# Designing a minibinder for a YbjN domain-containing protein

Target, a YbjN domain-containing protein from [Ruminococcus] lactaris: MANMTAKMVSAYLTADDFQHTLLGEEEDVIETGMGGLDNIDHLGLYLFFDEDGNYVHIRTKEYVKIPENLKEKIYPVINELNLNFRWCTFVINTDNELIVKMDAILDMDTCGEECKELIYRTVGICDEAYPTIMKALWA

Starting minibinder, 87 residues: GVIFTLSPEAMALLRQFVDLDAYDMPNGRMSLEDFKAIRAELEAKAKDPSLSEEEIGDAKVGLNILAGLASKVRRELAASGQSLDDQ

Computed backbone of the complex, before any changes:
Amino acid sequence: MANMTAKMVSAYLTADDFQHTLLGEEEDVIETGMGGLDNIDHLGLYLFFDEDGNYVHIRTKEYVKIPENLKEKIYPVINELNLNFRWCTFVINTDNELIVKMDAILDMDTCGEECKELIYRTVGICDEAYPTIMKALWA
Amino acid sequence: GVIFTLSPEAMALLRQFVDLDAYDMPNGRMSLEDFKAIRAELEAKAKDPSLSEEEIGDAKVGLNILAGLASKVRRELAASGQSLDDQ
Repeated sequence: MANMTAKMVSAYLTADDFQHTLLGEEEDVIETGMGGLDNIDHLGLYLFFDEDGNYVHIRTKEYVKIPENLKEKIYPVINELNLNFRWCTFVINTDNELIVKMDAILDMDTCGEECKELIYRTVGICDEAYPTIMKALWA
Repeated sequence: GVIFTLSPEAMALLRQFVDLDAYDMPNGRMSLEDFKAIRAELEAKAKDPSLSEEEIGDAKVGLNILAGLASKVRRELAASGQSLDDQ
């Protein structure tokens, strides 16, 4: 059974010629991404829709892997990124991957446009933050 | 005039919710006037309390399809220095 909000967002993206894939047994996950960024070749995202269709959780797919020995060095940088960027949260997960994520409330009448805007904001923030992260890890 | 060119996929989706045979859309080309008429029809359905939840939901899917088409056209017009809002 398809998630109605995910269906609406997928219909919007299809009509916009924005590449994506509707996934999951409940068709409640959208996998998408953007290329041609200033600092990153391509960035993947997942959009997870709740059962009631009122909320979306967006997170990066394979953004930056953090070596274990550099985690202490990067934590202060992550705190500064969270201080300076709105909309998204930067965190290191249990697999030492730096994740950028957000949650939003959706209006079903406009959810396609809202989700495309959120995709662009997430990708833009990841792309803009990328040089700072790379400098902190490898400079 | 502004023309919306619908991919086959977008056409198939929209056809589930709108009788597109009522409009003159050769080769999937939709005029701005027809776009506005279809949008008004779907907006009225989305607000109609006499319709079922399913019918209202279908109208909202249709509205999201139209919003996606408009997004595509805005991007194309911006590449040529024009704006959909000027139409």

The target site includes helical residues Met4, Lys7, Met8, Ala11, Tyr12, Thr14, Ala15 and Asp16, the loop residue Asp17, and parts of a loop and helix between Met108 and Lys116. The binder meets it mainly through helix 3, which holds every substituted position unless stated otherwise.

All structures here are computed, and each effect on binding is a prediction drawn from the modelled interface rather than a measurement. Each variant is built from and compared with the reference, the best design so far.

## 1. Asn64Leu and Gly68Met

What happens when the binder takes on Asn64Leu and Gly68Met?

The pair is computed to be strongly unfavorable. In the reference, Asn64 lies against target Met8 and hydrogen-bonds to the backbone of target Met108 and Gly112, while Gly68 skims the surface. Leucine cannot form those bonds and methionine needs room, but the variant has no reliable pose to confirm either explanation.

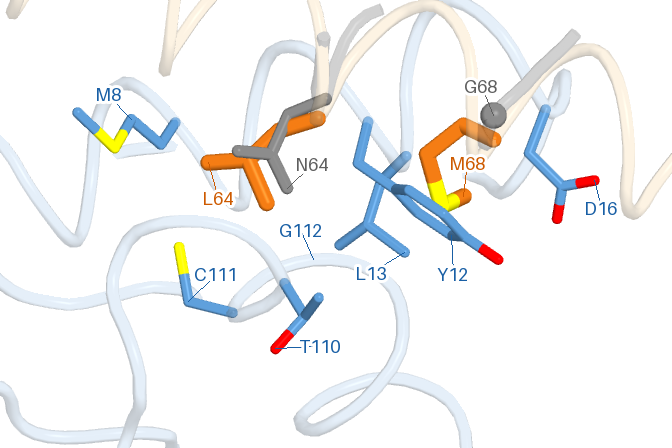
Asn64Leu and Gly68Met are overlaid on the reference pose, with old side chains gray, new ones orange and target residues, including Met8, Tyr12 and Gly112, blue. The close-ups each come from a single predicted structure, whose polar contacts are dashed; the text counts only contacts that most of the models share.

## 2. Arg75Leu

How does Arg75Leu fare?

It is expected to reduce affinity. Arg75 forms a salt bridge and a backbone hydrogen bond with target Asp16, whereas leucine finds no lasting partner. Binder Lys60 and Val61 also lose some packing. The bonds to Asp16 probably outweigh any repulsion between arginine and nearby target Lys116.

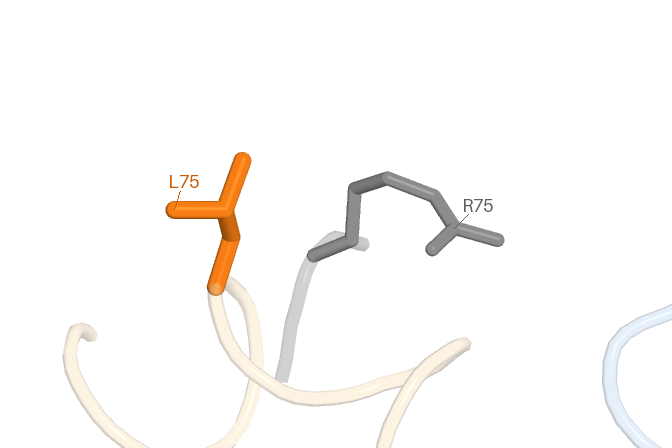
Arg75Leu is shown with the old binder overlaid on the new pose.

## 3. Lys60Glu and Leu69Phe

What follows from combining Lys60Glu with Leu69Phe?

The variant is disfavored by the calculation. Lys60 rests on target Met8 and pairs with target Asp109; glutamate loses that salt bridge and only grazes Met8. Phe69 meets target Ala15, as leucine does. Either charge repulsion or aromatic bulk could be responsible.

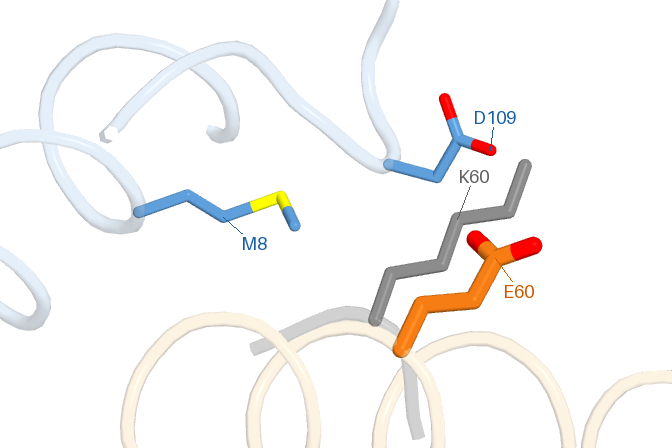
Lys60Glu appears with target Met8 and Asp109.

## 4. Ile65Glu and Ala67Val

Do Ile65Glu and Ala67Val help or hurt?

Together they are expected to reduce affinity sharply. Ile65 sits on target Ala11 and Ala67 on target Tyr12, but the variant cannot be placed reliably. A charge facing nonpolar surface may be costly, as may a branched valine within the helix.

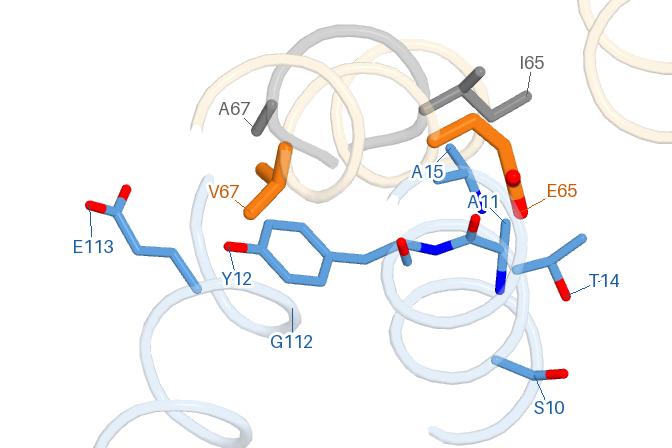
Ile65Glu and Ala67Val are overlaid on the reference pose near target Ala11, Tyr12 and Ala15.

## 5. Ile65Ala

What does Ile65Ala do?

It is computed to be strongly favorable and becomes the reference. Alanine keeps the contact with target Ala11. Binder Asp58 gains a salt bridge to target Lys7, while Lys60 and Leu69 lose packing against target Asp109 and Ala15, respectively. Alanine suits a helix better than β-branched isoleucine and may let this one settle more comfortably against the target.

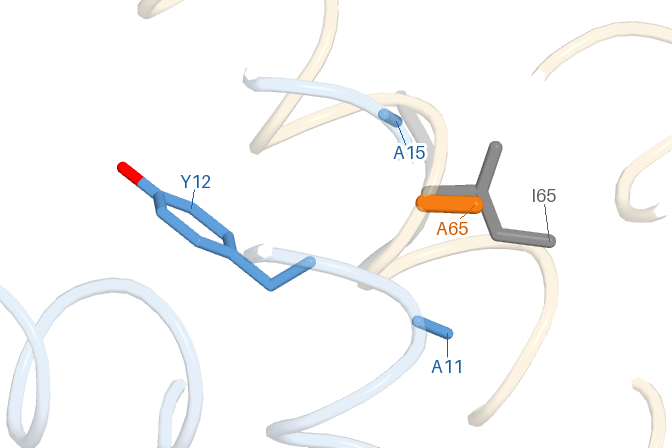
Ile65Ala is shown beside target Ala11, Tyr12 and Ala15.

## 6. Asn64Ile and Gly68Arg

How do Asn64Ile and Gly68Arg affect the new reference?

They are heavily disfavored by the calculation, and no dependable pose emerges. Isoleucine cannot reproduce the hydrogen bonds from Asn64 to the target backbone, and arginine may crowd the spot where Gly68 approaches target Tyr12, Ala15 and Asp16.

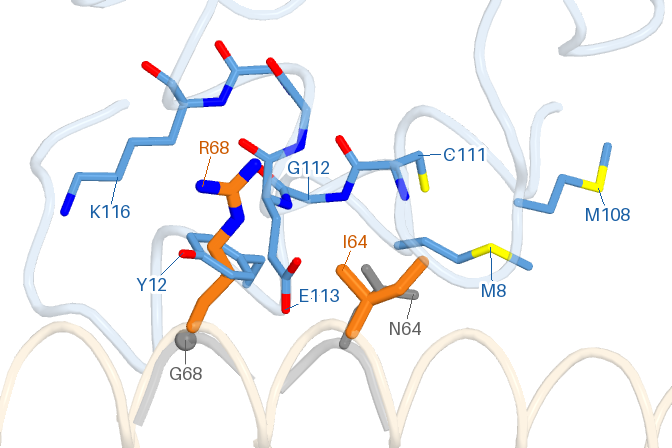
Asn64Ile and Gly68Arg are overlaid on the reference pose near target Met8, Tyr12, Gly112 and Lys116.

## 7. Ser71Ile

What is the effect of Ser71Ile?

This substitution is expected to reduce affinity greatly. Ser71 hydrogen-bonds to target Tyr12, Asp16 and Lys116; with isoleucine, the binder's placement becomes uncertain. This polar cluster appears to need a small hydrogen-bonding partner.

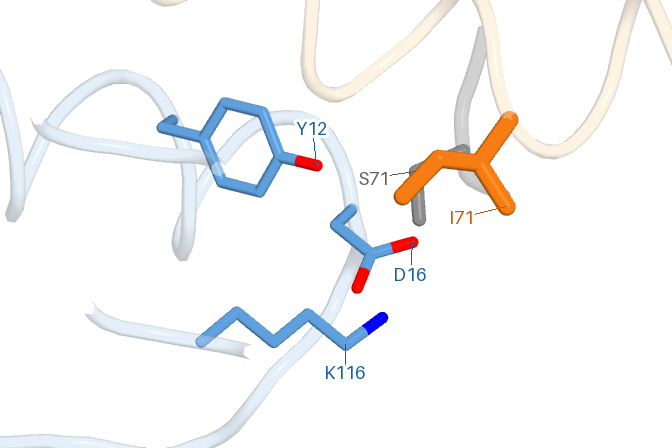
Ser71Ile appears with target Tyr12, Asp16 and Lys116.

## 8. Lys60Arg

Where does Lys60Arg leave the design?

It is computed to be about neutral, so the reference stands. Like lysine, arginine lies against target Met8 and forms a salt bridge with target Asp109, suggesting that the two long, positive side chains are interchangeable here.

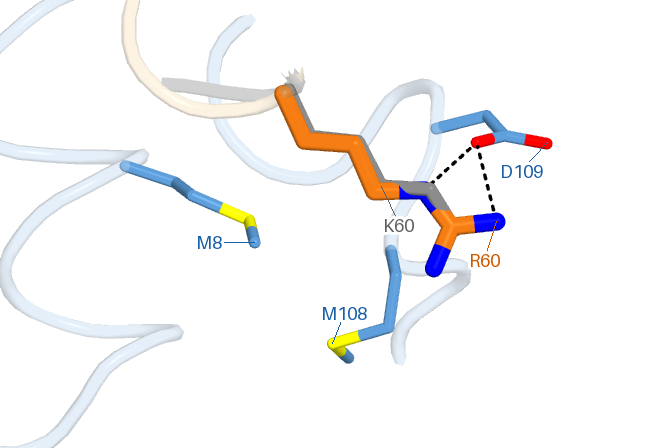
Lys60Arg is shown with target Met8, Met108 and Asp109.

## 9. Ala65Tyr

How does Ala65Tyr compare with the reference?

It is expected to leave affinity about the same and is not kept. Tyrosine retains target Ala11 and reaches Ala15, but binder Ala10 and Leu13 in helix 1 lose their packing, perhaps offsetting the gain. Since tyrosine is tolerated, small size alone seems not to explain alanine's advantage over isoleucine.

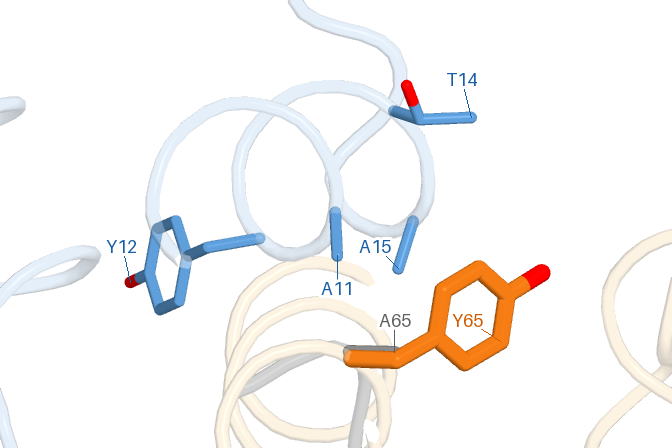
Ala65Tyr appears beside target Ala11, Tyr12, Thr14 and Ala15.

## 10. Leu69Trp

What comes of Leu69Trp?

It is computed to be unfavorable. Tryptophan settles on target Ala15, which leucine only brushes, but binder Leu13 loses target Thr14 and binder Ser71 loses its hydrogen bond to target Tyr12. The large ring may disturb more useful contacts than it adds.

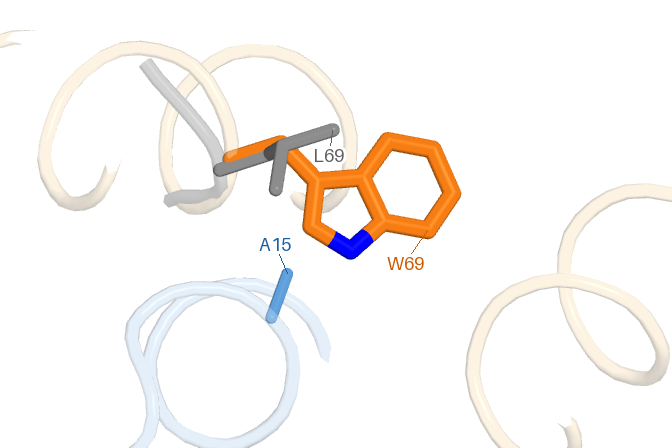
Leu69Trp is shown with target Ala15.

## 11. Gly57Met and Lys60Arg

What happens when Gly57Met accompanies Lys60Arg?

The pair is expected to enhance affinity, and both substitutions enter the reference. Gly57 hardly reaches target Met4 and Met8, whereas methionine lies against target Met108. Arg60 keeps the salt bridge to target Asp109 but leaves Met8, and binder Ala10 and Asp58 lose their interactions with target Ala15 and Lys7.

Because Lys60Arg alone is neutral, Met57 probably supplies the gain, through nonpolar contact or by steadying the helix in place of flexible glycine.

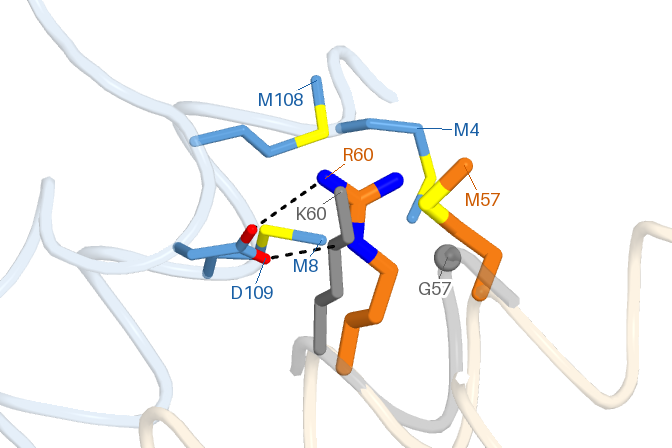
Gly57Met and Lys60Arg appear with target Met4, Met8, Met108 and Asp109.

## 12. Leu13Tyr and Arg75Leu

How does Leu13Tyr, in helix 1, fare alongside Arg75Leu?

The variant is strongly disfavored by the calculation. Tyr13 keeps leucine's contacts with target Ala11 and Thr14, but target Asp16 loses its bonds to both binder Arg75 and Ser71. That loss plausibly contributes, given variant 2, though tyrosine's share is unknown.

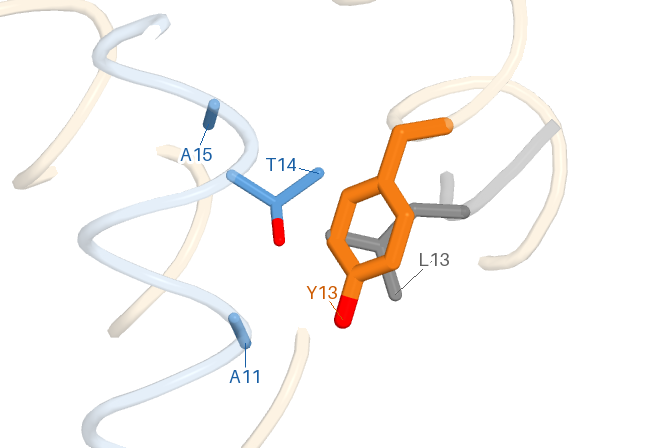
Leu13Tyr is shown beside target Ala11, Thr14 and Ala15.

## 13. Asp58Asn and Asn64Asp

What results from Asp58Asn with Asn64Asp?

A large reduction in affinity is expected. Binder position 58 only grazes target Lys7 either way. Asp64 keeps target Met8 and Gly112 and adds Tyr12, but loses the hydrogen bond to the Met108 backbone. Replacing an amide donor with a partly enclosed charge may be costly, although neither substitution is tested alone.

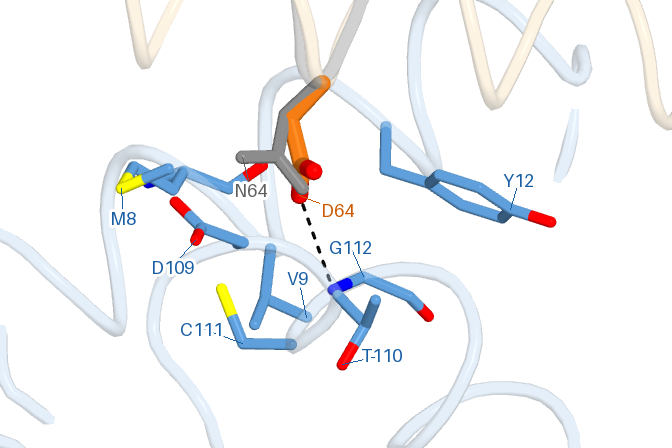
Asn64Asp appears with target Met8, Tyr12, Asp109 and Gly112.

## 14. Arg60Val

What does Arg60Val do to the prediction?

It is computed to make little difference and is not adopted. Valine trades the salt bridge with target Asp109 for packing on target Met8, so that bridge seems dispensable. Binder Met57 and Ser71 also lose packing against target Met108 and Tyr12, which cautions against crediting the gain in variant 11 to the Met108 contact alone.

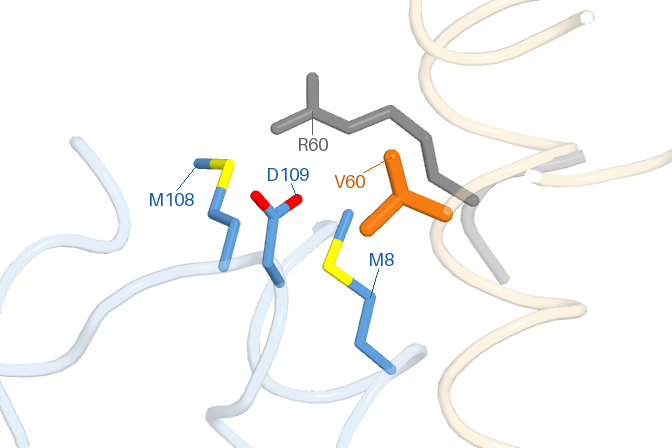
Arg60Val is shown with target Met8, Met108 and Asp109.

## 15. Asn64Asp and Lys72Val

How do Asn64Asp and Lys72Val perform together?

They are computed to be highly unfavorable, with no trustworthy pose. In the reference, Lys72 lies along target Asp16 and Asp17 and forms a salt bridge with the latter. Valine cannot pair with that charge, and aspartate lacks the donor that Asn64 offers the target backbone, so both may contribute.

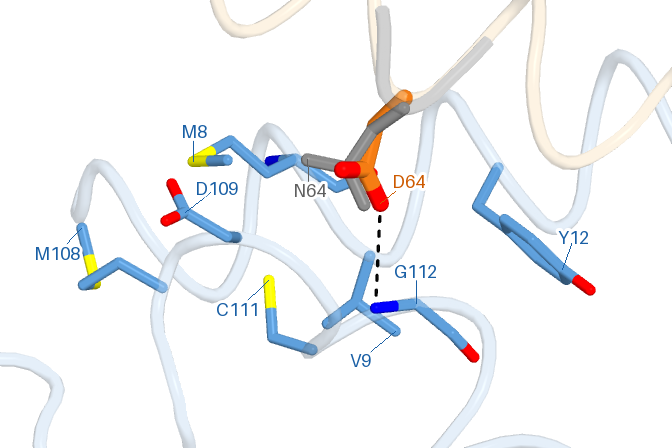
Asn64Asp appears near target Met8, Tyr12, Met108 and Gly112.

## 16. Gly68His

What is predicted for Gly68His?

It is strongly disfavored by the calculation, and the binder has no convincing placement. Gly68 makes only glancing contact with target Tyr12, Ala15 and Asp16, yet its lack of a side chain probably lets the helices approach closely. The methionine and arginine variants fit this reading.

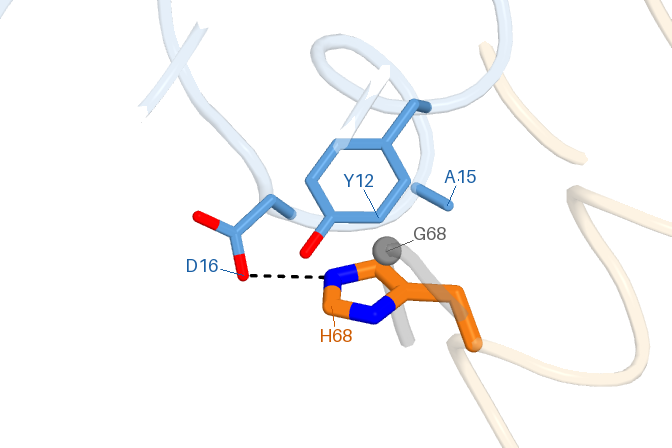
Gly68His is shown beside target Tyr12, Ala15 and Asp16.

## 17. Glu9Phe and Asp58Lys

What happens with Glu9Phe, in helix 1, plus Asp58Lys?

The combination is expected to reduce affinity markedly. Binder position 9 only brushes target Thr14 before and after, and Lys58 loses aspartate's faint contact with target Lys7. The lysines might repel each other, but the contacts do not explain so large an effect.

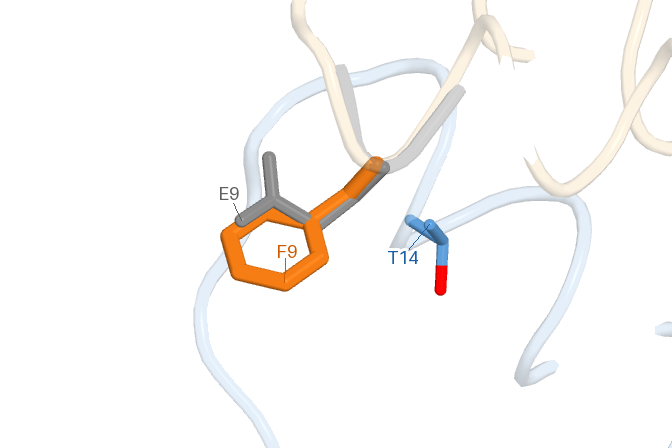
Glu9Phe appears with target Thr14.

## 18. Arg60Lys and Asn64Gln

How do Arg60Lys and Asn64Gln compare with the reference?

They are computed to be roughly neutral and are not kept. Lys60 rests on target Met8 without arginine's salt bridge. Gln64 retains target Met8 and Gly112, adds Cys111, and hydrogen-bonds to the backbone of Asp109 instead of Met108. A longer neutral amide can apparently do much the same job.

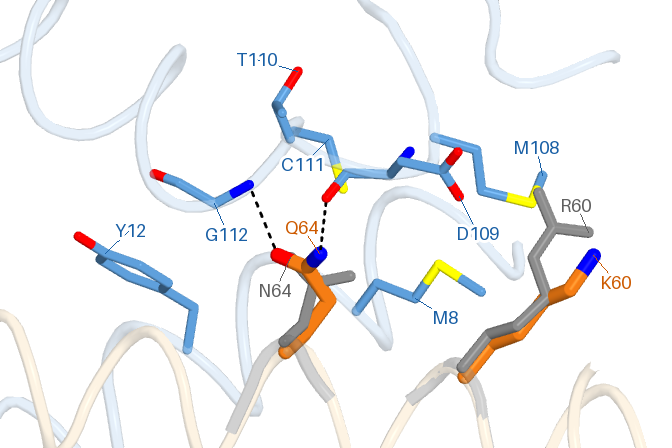
Asn64Gln and Arg60Lys are shown with target Met8, Asp109, Cys111 and Gly112.

## What this target wants from a binder

The best design is variant 11, which carries Gly57Met, Lys60Arg and Ile65Ala. It has a confidently modelled interface and is computed to be far more favorable than the start.

Final sequence: GVIFTLSPEAMALLRQFVDLDAYDMPNGRMSLEDFKAIRAELEAKAKDPSLSEEEIMDARVGLNALAGLASKVRRELAASGQSLDDQ

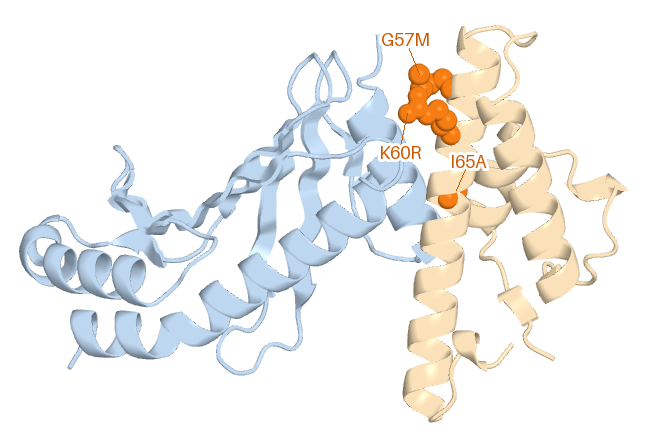
The final complex shows the target in pale blue and the binder in pale orange, with side chains that differ from the start as orange spheres.

The predictions favor a close-fitting helix 3 with polar anchors. These are a neutral amide at binder position 64 for the target backbone around Gly112, serine at 71 for target Tyr12, Asp16 and Lys116, and arginine at 75 for target Asp16. Binder Lys72 complements target Asp17, though its contribution is never isolated.

Along the same binder helix, they favor glycine at 68, methionine at 57 and alanine at 65, where tyrosine is also tolerated. Position 60 accepts lysine, arginine or valine.

They argue against bulk at 68, tryptophan at 69, isoleucine at 65 and nonpolar replacements at 71 or 75. Variants with aspartate or aliphatic residues at 64, glutamate at 60 or 65, or a replacement for Asp58 are also disfavored, although that evidence comes only from paired substitutions.